The target is the Phage Tail Collar Domain protein from Bacillota, and the binder is a designed 74-residue miniprotein.

Target sequence: MVQAKPCAICLGECREAIYLVKEDDIMDYFLGQIVVFPYSFVPMGWLLCNGQILQIQQYTALFSLIGNKFGGNGTTTFAIPNLQGAEPQPGTGYYICISGIYPTRD

Starting binder, the first parent sequence: QKKKRYKRIARNMVERFVKNFKKNGVSKKDIKKFPKSIAKEFIRVAGISVDSDEEFEEIIQFIKDLLEEVLKLQ

Predicted structure:
Amino acid sequence: MVQAKPCAICLGECREAIYLVKEDDIMDYFLGQIVVFPYSFVPMGWLLCNGQILQIQQYTALFSLIGNKFGGNGTTTFAIPNLQGAEPQPGTGYYICISGIYPTRD
Amino acid sequence: QKKKRYKRIARNMVERFVKNFKKNGVSKKDIKKFPKSIAKEFIRVAGISVDSDEEFEEIIQFIKDLLEEVLKLQ
């Protein structure tokens, strides 16, 4: 039986703080950030770092950050890193963020 | 200020985009084909809320102008 989770209202003021998390407490990933995940699926907003070739027209922001230094022709295509075999533990994978905050340099 | 941050993101993205293409010998003509794609990606990665086709077209034009400026300087 799934019971509706008791809200902070039922337990007083300290429980309401759970629902009023400030936006500056929310963490986002940077576009192009590489993270180890132990999932059996590719999470939304990420790609497996298997060296796959991407179309520049579809991934223009990521291309602006990494160019074609990991492969591709640099005119219509580029590649993401291939990190297969470098995982710290079996059953994990490296994933690159395609849906994150654009890192500015100035 | 949100608008200043968005302009900084857009300039960084366009400058890096042009640099990567010029490194690979891509012509200015071919680079100028990308403003719509850049605008879509800019909206997505900057987290801009676009409420109408008119706002989207304004952003495309902003990217076009920025791209022309960057190409002139490089």

Every structure and every effect on binding described here was computed, by scoring interfaces in a structure prediction model; nothing was measured.

The first variant combined p.Arg16His, p.Phe17Met, p.Asn24Glu and p.Val26Leu. On the binder's first helix, Arg16 had bonded to the target's Tyr102 and the backbone of Pro103, Phe17 had packed against Thr60 and Phe63, and Asn24 had bonded to Asn68 and the backbone of Gly74. Val26, in the following loop, had touched Thr75. The variant was predicted to bind far more weakly, and its placement on the target was too uncertain for new contacts to be read. Replacing neutral Asn24 with a charged residue may have hurt, but four changes came together.

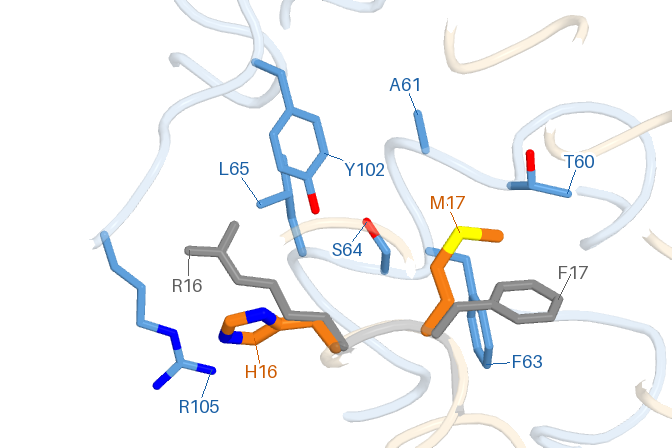
p.Arg16His and p.Phe17Met laid onto the earlier pose, with old side chains gray, new ones orange and target residues, including Phe63, Tyr102 and Arg105, blue. Only one of the repeated predictions is pictured each time, with dashes for its possible hydrogen bonds; the description keeps to bonds found in a majority of the models.

Next, p.Asn12Glu, p.Met13Leu, p.Phe17Ala and p.Asn20Thr all fell on helix 1. Asn12 had met the target's Thr104 and the backbone of Arg105; Met13 had packed on Ala61 and Tyr102; Phe17 had covered Thr60 and Phe63; Asn20 had bonded to the backbone of Phe63 and Ser64. This variant, too, was predicted to bind far more weakly than the parent sequence. Glu12 gained a salt bridge with Arg105 and Leu13 kept its partners, but Ala17 was left with only a glancing touch on Ser64. The small alanine probably could not fill the space of a phenylalanine, though the set does not isolate it.

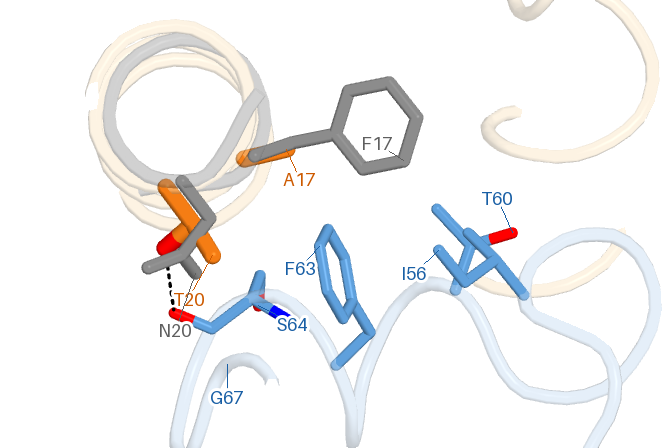
p.Asn20Thr and p.Phe17Ala, near the target's Thr60, Phe63, Ser64 and Gly67.

From the same parent came p.Arg8Lys, p.Asn20Asp, p.Ser37Thr and p.Ile38Val. Arg8 had lightly touched the target's Thr104 and Asp106, and Asn20 had held the Phe63–Ser64 backbone. On helix 2, Ser37 had rested on Gln57 and Ile38 had grazed Thr60. Predicted binding was again far weaker, with no dependable placement. Asp20 swapped a neutral amide for a negative charge, a plausible but unproven cause.

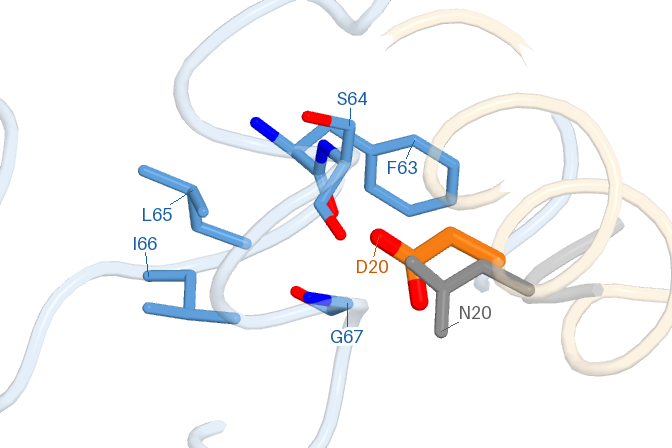
p.Asn20Asp laid onto the earlier pose, near the target's Phe63, Ser64 and Gly67.

A single substitution followed: p.Glu41Leu, on helix 2. Glu41 had packed on the target's Thr60 and Ala61 and bonded to the backbone of Ala61. Alone, this change was predicted to make the binder bind far more weakly. The binder shifted, Leu41 made only loose contacts, and helix 1 lost packing from Ile9, Phe17 and Phe21. Leucine's side chain cannot form hydrogen bonds, which likely explains part of the loss.

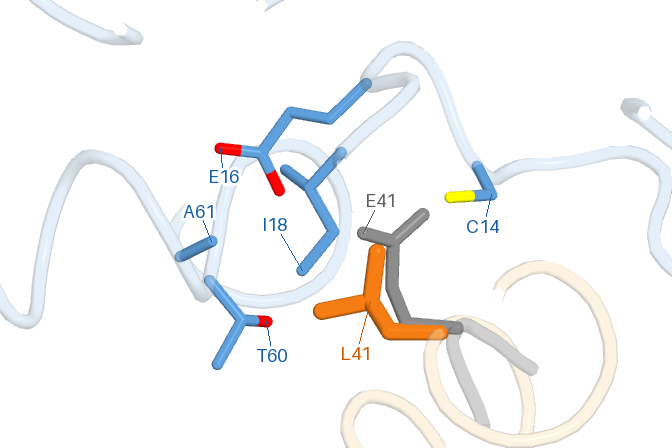
p.Glu41Leu, with the old binder laid onto the new pose, near the target's Cys14, Glu16, Ile18, Thr60 and Ala61.

With Glu41 retained in the parent sequence, p.Phe17Tyr, p.Asn24Gln, p.Ile38Val and p.Glu41Gln were tried together. The residues replaced were the Phe17 that covered the target's Thr60 and Phe63, the Asn24 that bonded to Asn68 and Gly74, the Ile38 that brushed Thr60, and the Glu41 that held Ala61. The variant was predicted to bind far more weakly, without a trustworthy pose. These are mild exchanges by size and polarity, and nothing in the contacts says which one mattered.

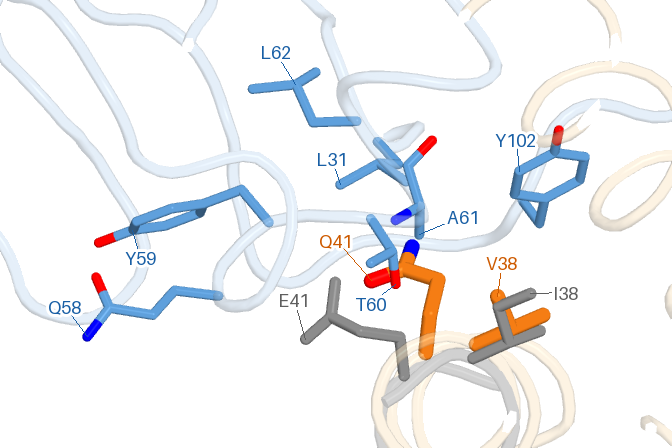
p.Glu41Gln and p.Ile38Val laid onto the earlier pose, near the target's Tyr59, Thr60, Ala61 and Tyr102.

Then p.Glu41Phe was made alone, again replacing the side chain that bonded to the target's Ala61 backbone. It was predicted to bind far more weakly, and no reliable contacts emerged. As with leucine, a nonpolar side chain could not replace the hydrogen bond of glutamate.

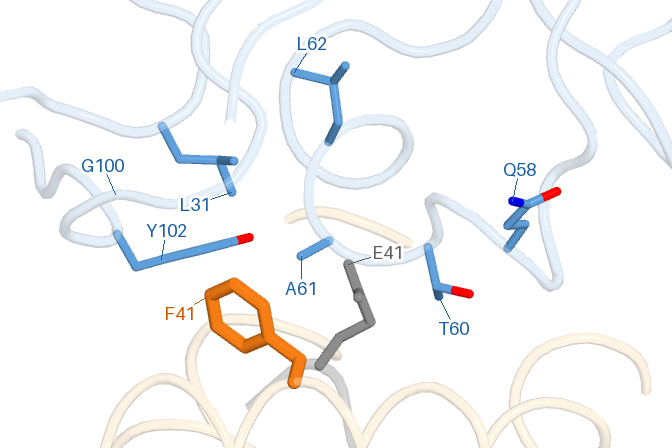
p.Glu41Phe, near the target's Leu31, Gln58, Thr60, Ala61 and Tyr102.

The next variant carried p.Met13Ile, p.Arg16Asn, p.Lys32Leu and p.Ser37Gly. Met13 had packed on the target's Ala61 and Tyr102, Arg16 had reached Tyr102 and Pro103, and Ser37 had sat on Gln57; Lys32, on helix 2, had no steady contact. The variant was predicted to bind more weakly, in a different pose. Ile13 found no lasting partner, Asn16 merely brushed Tyr102 and Thr104, and Gly37 grazed Thr60. Glycine's lack of a side chain may have contributed, but the blame cannot be divided.

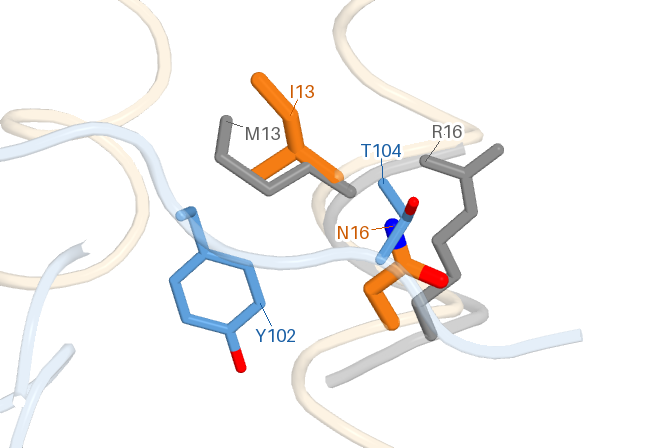
p.Arg16Asn and p.Met13Ile, with the old binder laid onto the new pose, near the target's Tyr102 and Thr104.

Still on the original parent, p.Ile9Met, p.Asn12Lys, p.Arg16Gln and p.Val26Leu were combined. Ile9 had packed on the target's Tyr102 and Thr104, Asn12 had bonded to the backbone of Arg105, Arg16 had bonded to Tyr102, and Val26 had touched Thr75. Predicted binding fell far below the parent's, again with no settled pose. Lys12 would have placed a positive charge near the target's positive Arg105, a likely source of repulsion.

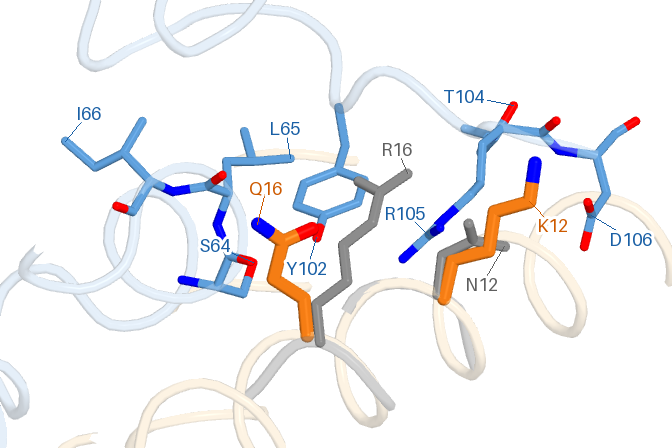
p.Arg16Gln and p.Asn12Lys laid onto the earlier pose, near the target's Ser64, Tyr102, Thr104 and Arg105.

Another set joined p.Asn12Gln and p.Arg16Asn, at the contacts just described, with p.Glu58Ala and p.Phe62Tyr, on a third helix without steady target contacts. This variant was predicted to bind more tightly, and all four substitutions passed into the parent sequence. Gln12 packed on the target's Tyr102 and Thr104 and bonded to the backbone of Pro103 and Arg105; Asn16 kept Tyr102 and Ser64 but gave up Leu65 and Pro103. Glutamine's extra length may have helped it reach further, though no single change was isolated.

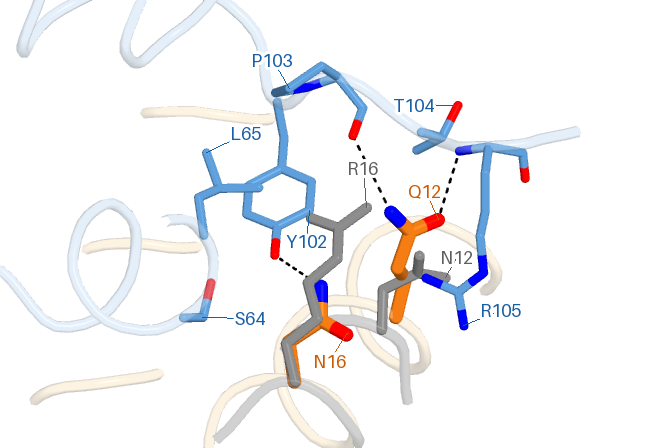
p.Arg16Asn and p.Asn12Gln, near the target's Ser64, Tyr102, Pro103, Thr104 and Arg105.

On this new parent, p.Ile9Ala, p.Glu15Arg, p.Glu41Pro and p.Ile43Tyr were introduced. Ile9 had packed on the target's Tyr102, Glu15 had lightly touched Arg105, Glu41 had bonded to the Ala61 backbone, and Ile43, on helix 2, had been idle. The variant was predicted to bind far more weakly. The pose shifted, Ala9 only skimmed Tyr102 and Thr104, and Pro41 touched nothing steadily. Proline, like leucine and phenylalanine, has no polar side chain to restore the bond to Ala61.

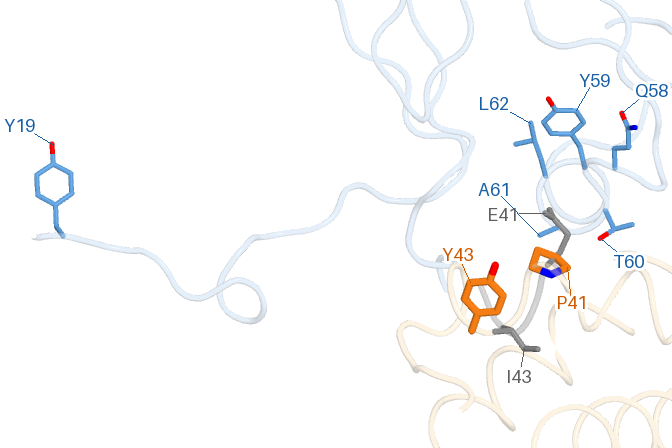
p.Glu41Pro and p.Ile43Tyr, near the target's Tyr19, Tyr59, Thr60 and Ala61.

The same parent then received p.Glu15Tyr, p.Asn20Ile, p.Phe21Tyr and p.Ser37Tyr. Glu15 had brushed the target's Arg105, Asn20 had bonded to the Phe63 and Ser64 backbone, Phe21 had packed on Ile56, Phe63 and Thr75, and Ser37 had met Gln57 and Thr60. Predicted binding was essentially unchanged, so the parent stayed. Ile20 packed on Phe63, Ser64 and Gly67 without hydrogen bonds, while Tyr21 added one to the Thr75 backbone and Tyr37 bonded to Gln57. Gains in polar contact may have offset the losses.

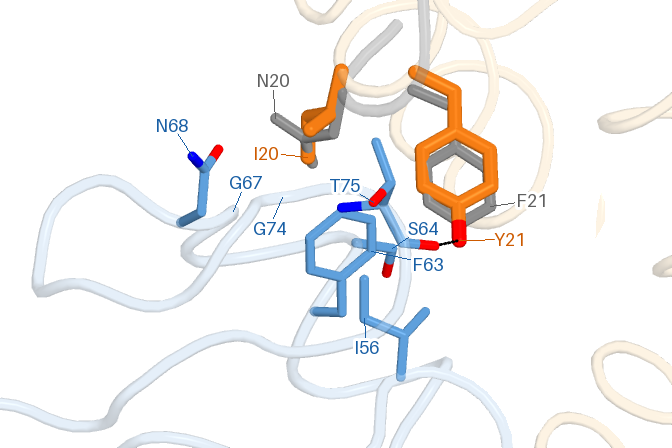
p.Phe21Tyr and p.Asn20Ile, near the target's Ile56, Phe63, Ser64 and Thr75.

Next came p.Asp51Lys alone, in a binder loop where Asp51 had no steady target contact. The variant was predicted to bind about as well as its parent, which was kept. Lys51 also found no partner, and the pose moved somewhat. A position away from the interface would be expected to matter little.

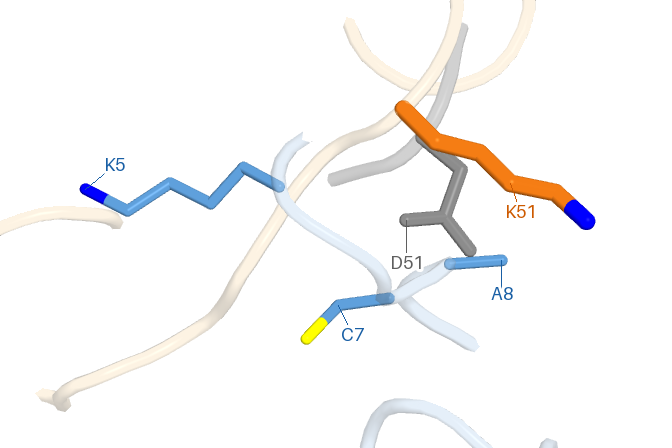
p.Asp51Lys, with the old binder laid onto the new pose, near the target's Lys5, Cys7 and Ala8.

Then p.Asn24Ser, p.Glu41Leu, p.Gly47Trp and p.Ser49Leu were combined. Asn24 had bonded to the target's Asn68 and Gly74, and Glu41 to Ala61; Gly47 had barely met Lys22, and Ser49, in the same loop, had met nothing. The variant was predicted to bind far more weakly, with no clear pose. Losing glutamate's polar group at position 41 is a reasonable suspect, since leucine had failed there alone in the earlier parent.

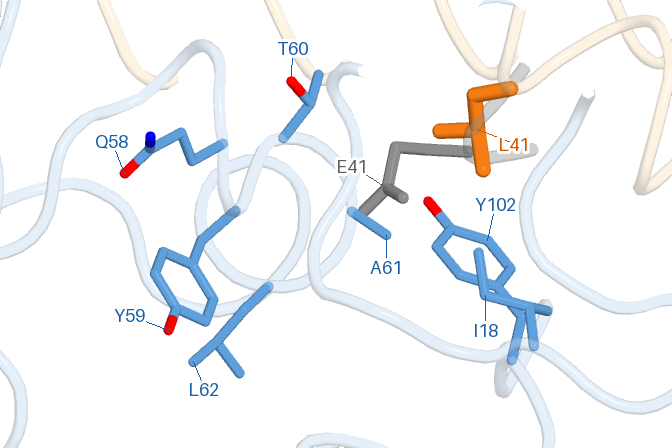
p.Glu41Leu, near the target's Ile18, Tyr59, Thr60, Ala61 and Tyr102.

Another set brought p.Arg8Met, p.Phe17Trp, p.Val45Pro and p.Phe56Tyr. Arg8 had grazed the target's Thr104, Phe17 had covered Thr60 and Phe63, and Val45, on helix 2, had packed on Ala61 and Tyr102; Phe56 had been idle. Predicted binding was far weaker. Met8 packed on Thr104, Trp17 on Phe63 and Ser64, and Pro45 on Leu31 and Tyr102, but the pose shifted and Asn24 lost its bond to Gly74. Proline tends to disrupt helices, which may have contributed.

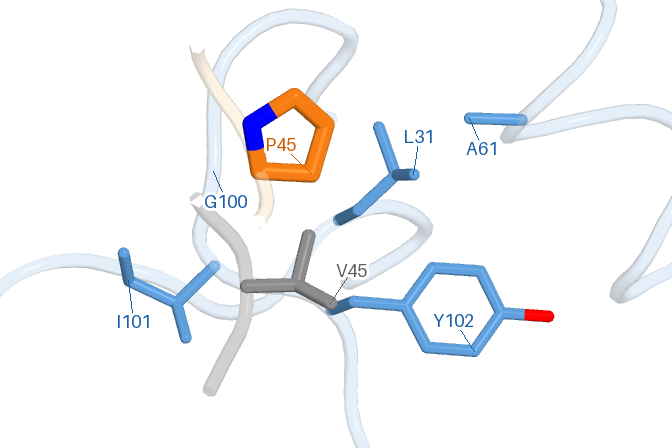
p.Val45Pro, near the target's Leu31, Ala61, Ile101 and Tyr102.

p.Lys19Arg was then made alone, on helix 1, where Lys19 had no steady target contact. It was predicted to bind more tightly, and Arg19 joined the parent sequence. The contacts do not explain this: Arg19 lay near the target's Arg105, a like charge that should not help, and Gln12 lost its contacts with Tyr102 and Pro103.

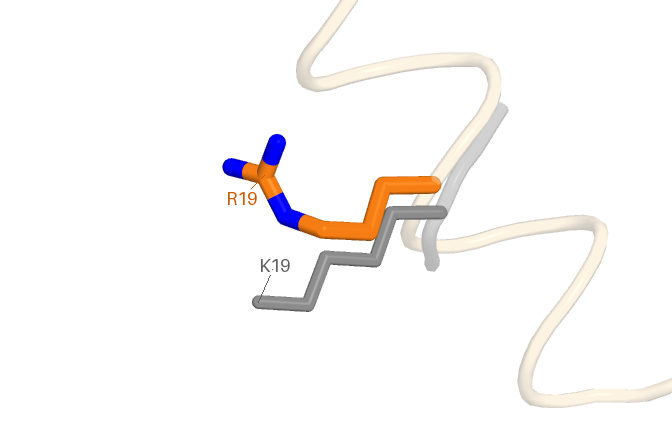
p.Lys19Arg, with no target residue close enough to be drawn.

With Arg19 in place, p.Asp51Lys was tried again, the loop residue still having no steady target contact. Predicted binding was once more about the same, and the parent was retained. Lys51 gained no steady contact either, in keeping with a position remote from the interface.

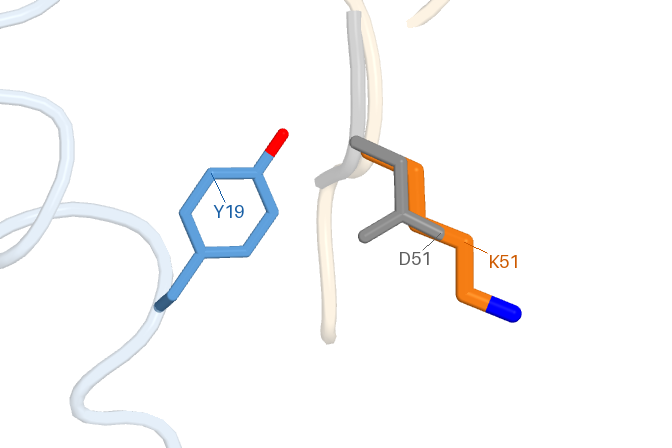
p.Asp51Lys, with the old binder laid onto the new pose, near the target's Tyr19.

The best design overall was therefore the parent carrying p.Asn12Gln, p.Arg16Asn, p.Lys19Arg, p.Glu58Ala and p.Phe62Tyr, predicted to bind more tightly than the starting binder.

Best design: QKKKRYKRIARQMVENFVRNFKKNGVSKKDIKKFPKSIAKEFIRVAGISVDSDEEFEAIIQYIKDLLEEVLKLQ

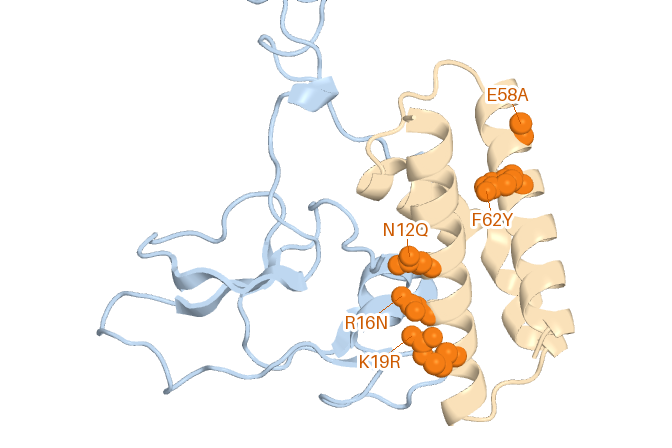
The whole complex, target pale blue and binder pale orange, with side chains that differ from the start as orange spheres.

What, then, do the predictions favor against this target? The firmest lesson is at position 41: keep glutamate, which bonds to the backbone of the target's Ala61. Leucine and phenylalanine each failed alone, and proline failed in company; glutamine remains unresolved.

Along helix 1, the modelled interface wants nonpolar bulk at Ile9, Met13, Phe17 and Phe21, facing the target's Tyr102, Ala61, Thr60, Phe63 and Ile56. Every replacement of Phe17 sat in a losing set, so keeping it is prudent rather than proven; at position 21, tyrosine was tolerated. Between these sit neutral polar residues: Gln12 at Thr104 and Arg105, Asn16 at Ser64 and Tyr102, and Asn24 at Asn68 and Gly74. A lysine at position 12 is best avoided beside Arg105. Asn20 is less clear, since isoleucine was tolerated there within a neutral set.

On helix 2, Val45 supports Ala61 and Tyr102, and proline is a risk there. Arg19 is favored without a contact to explain it, and position 51 appears free to vary.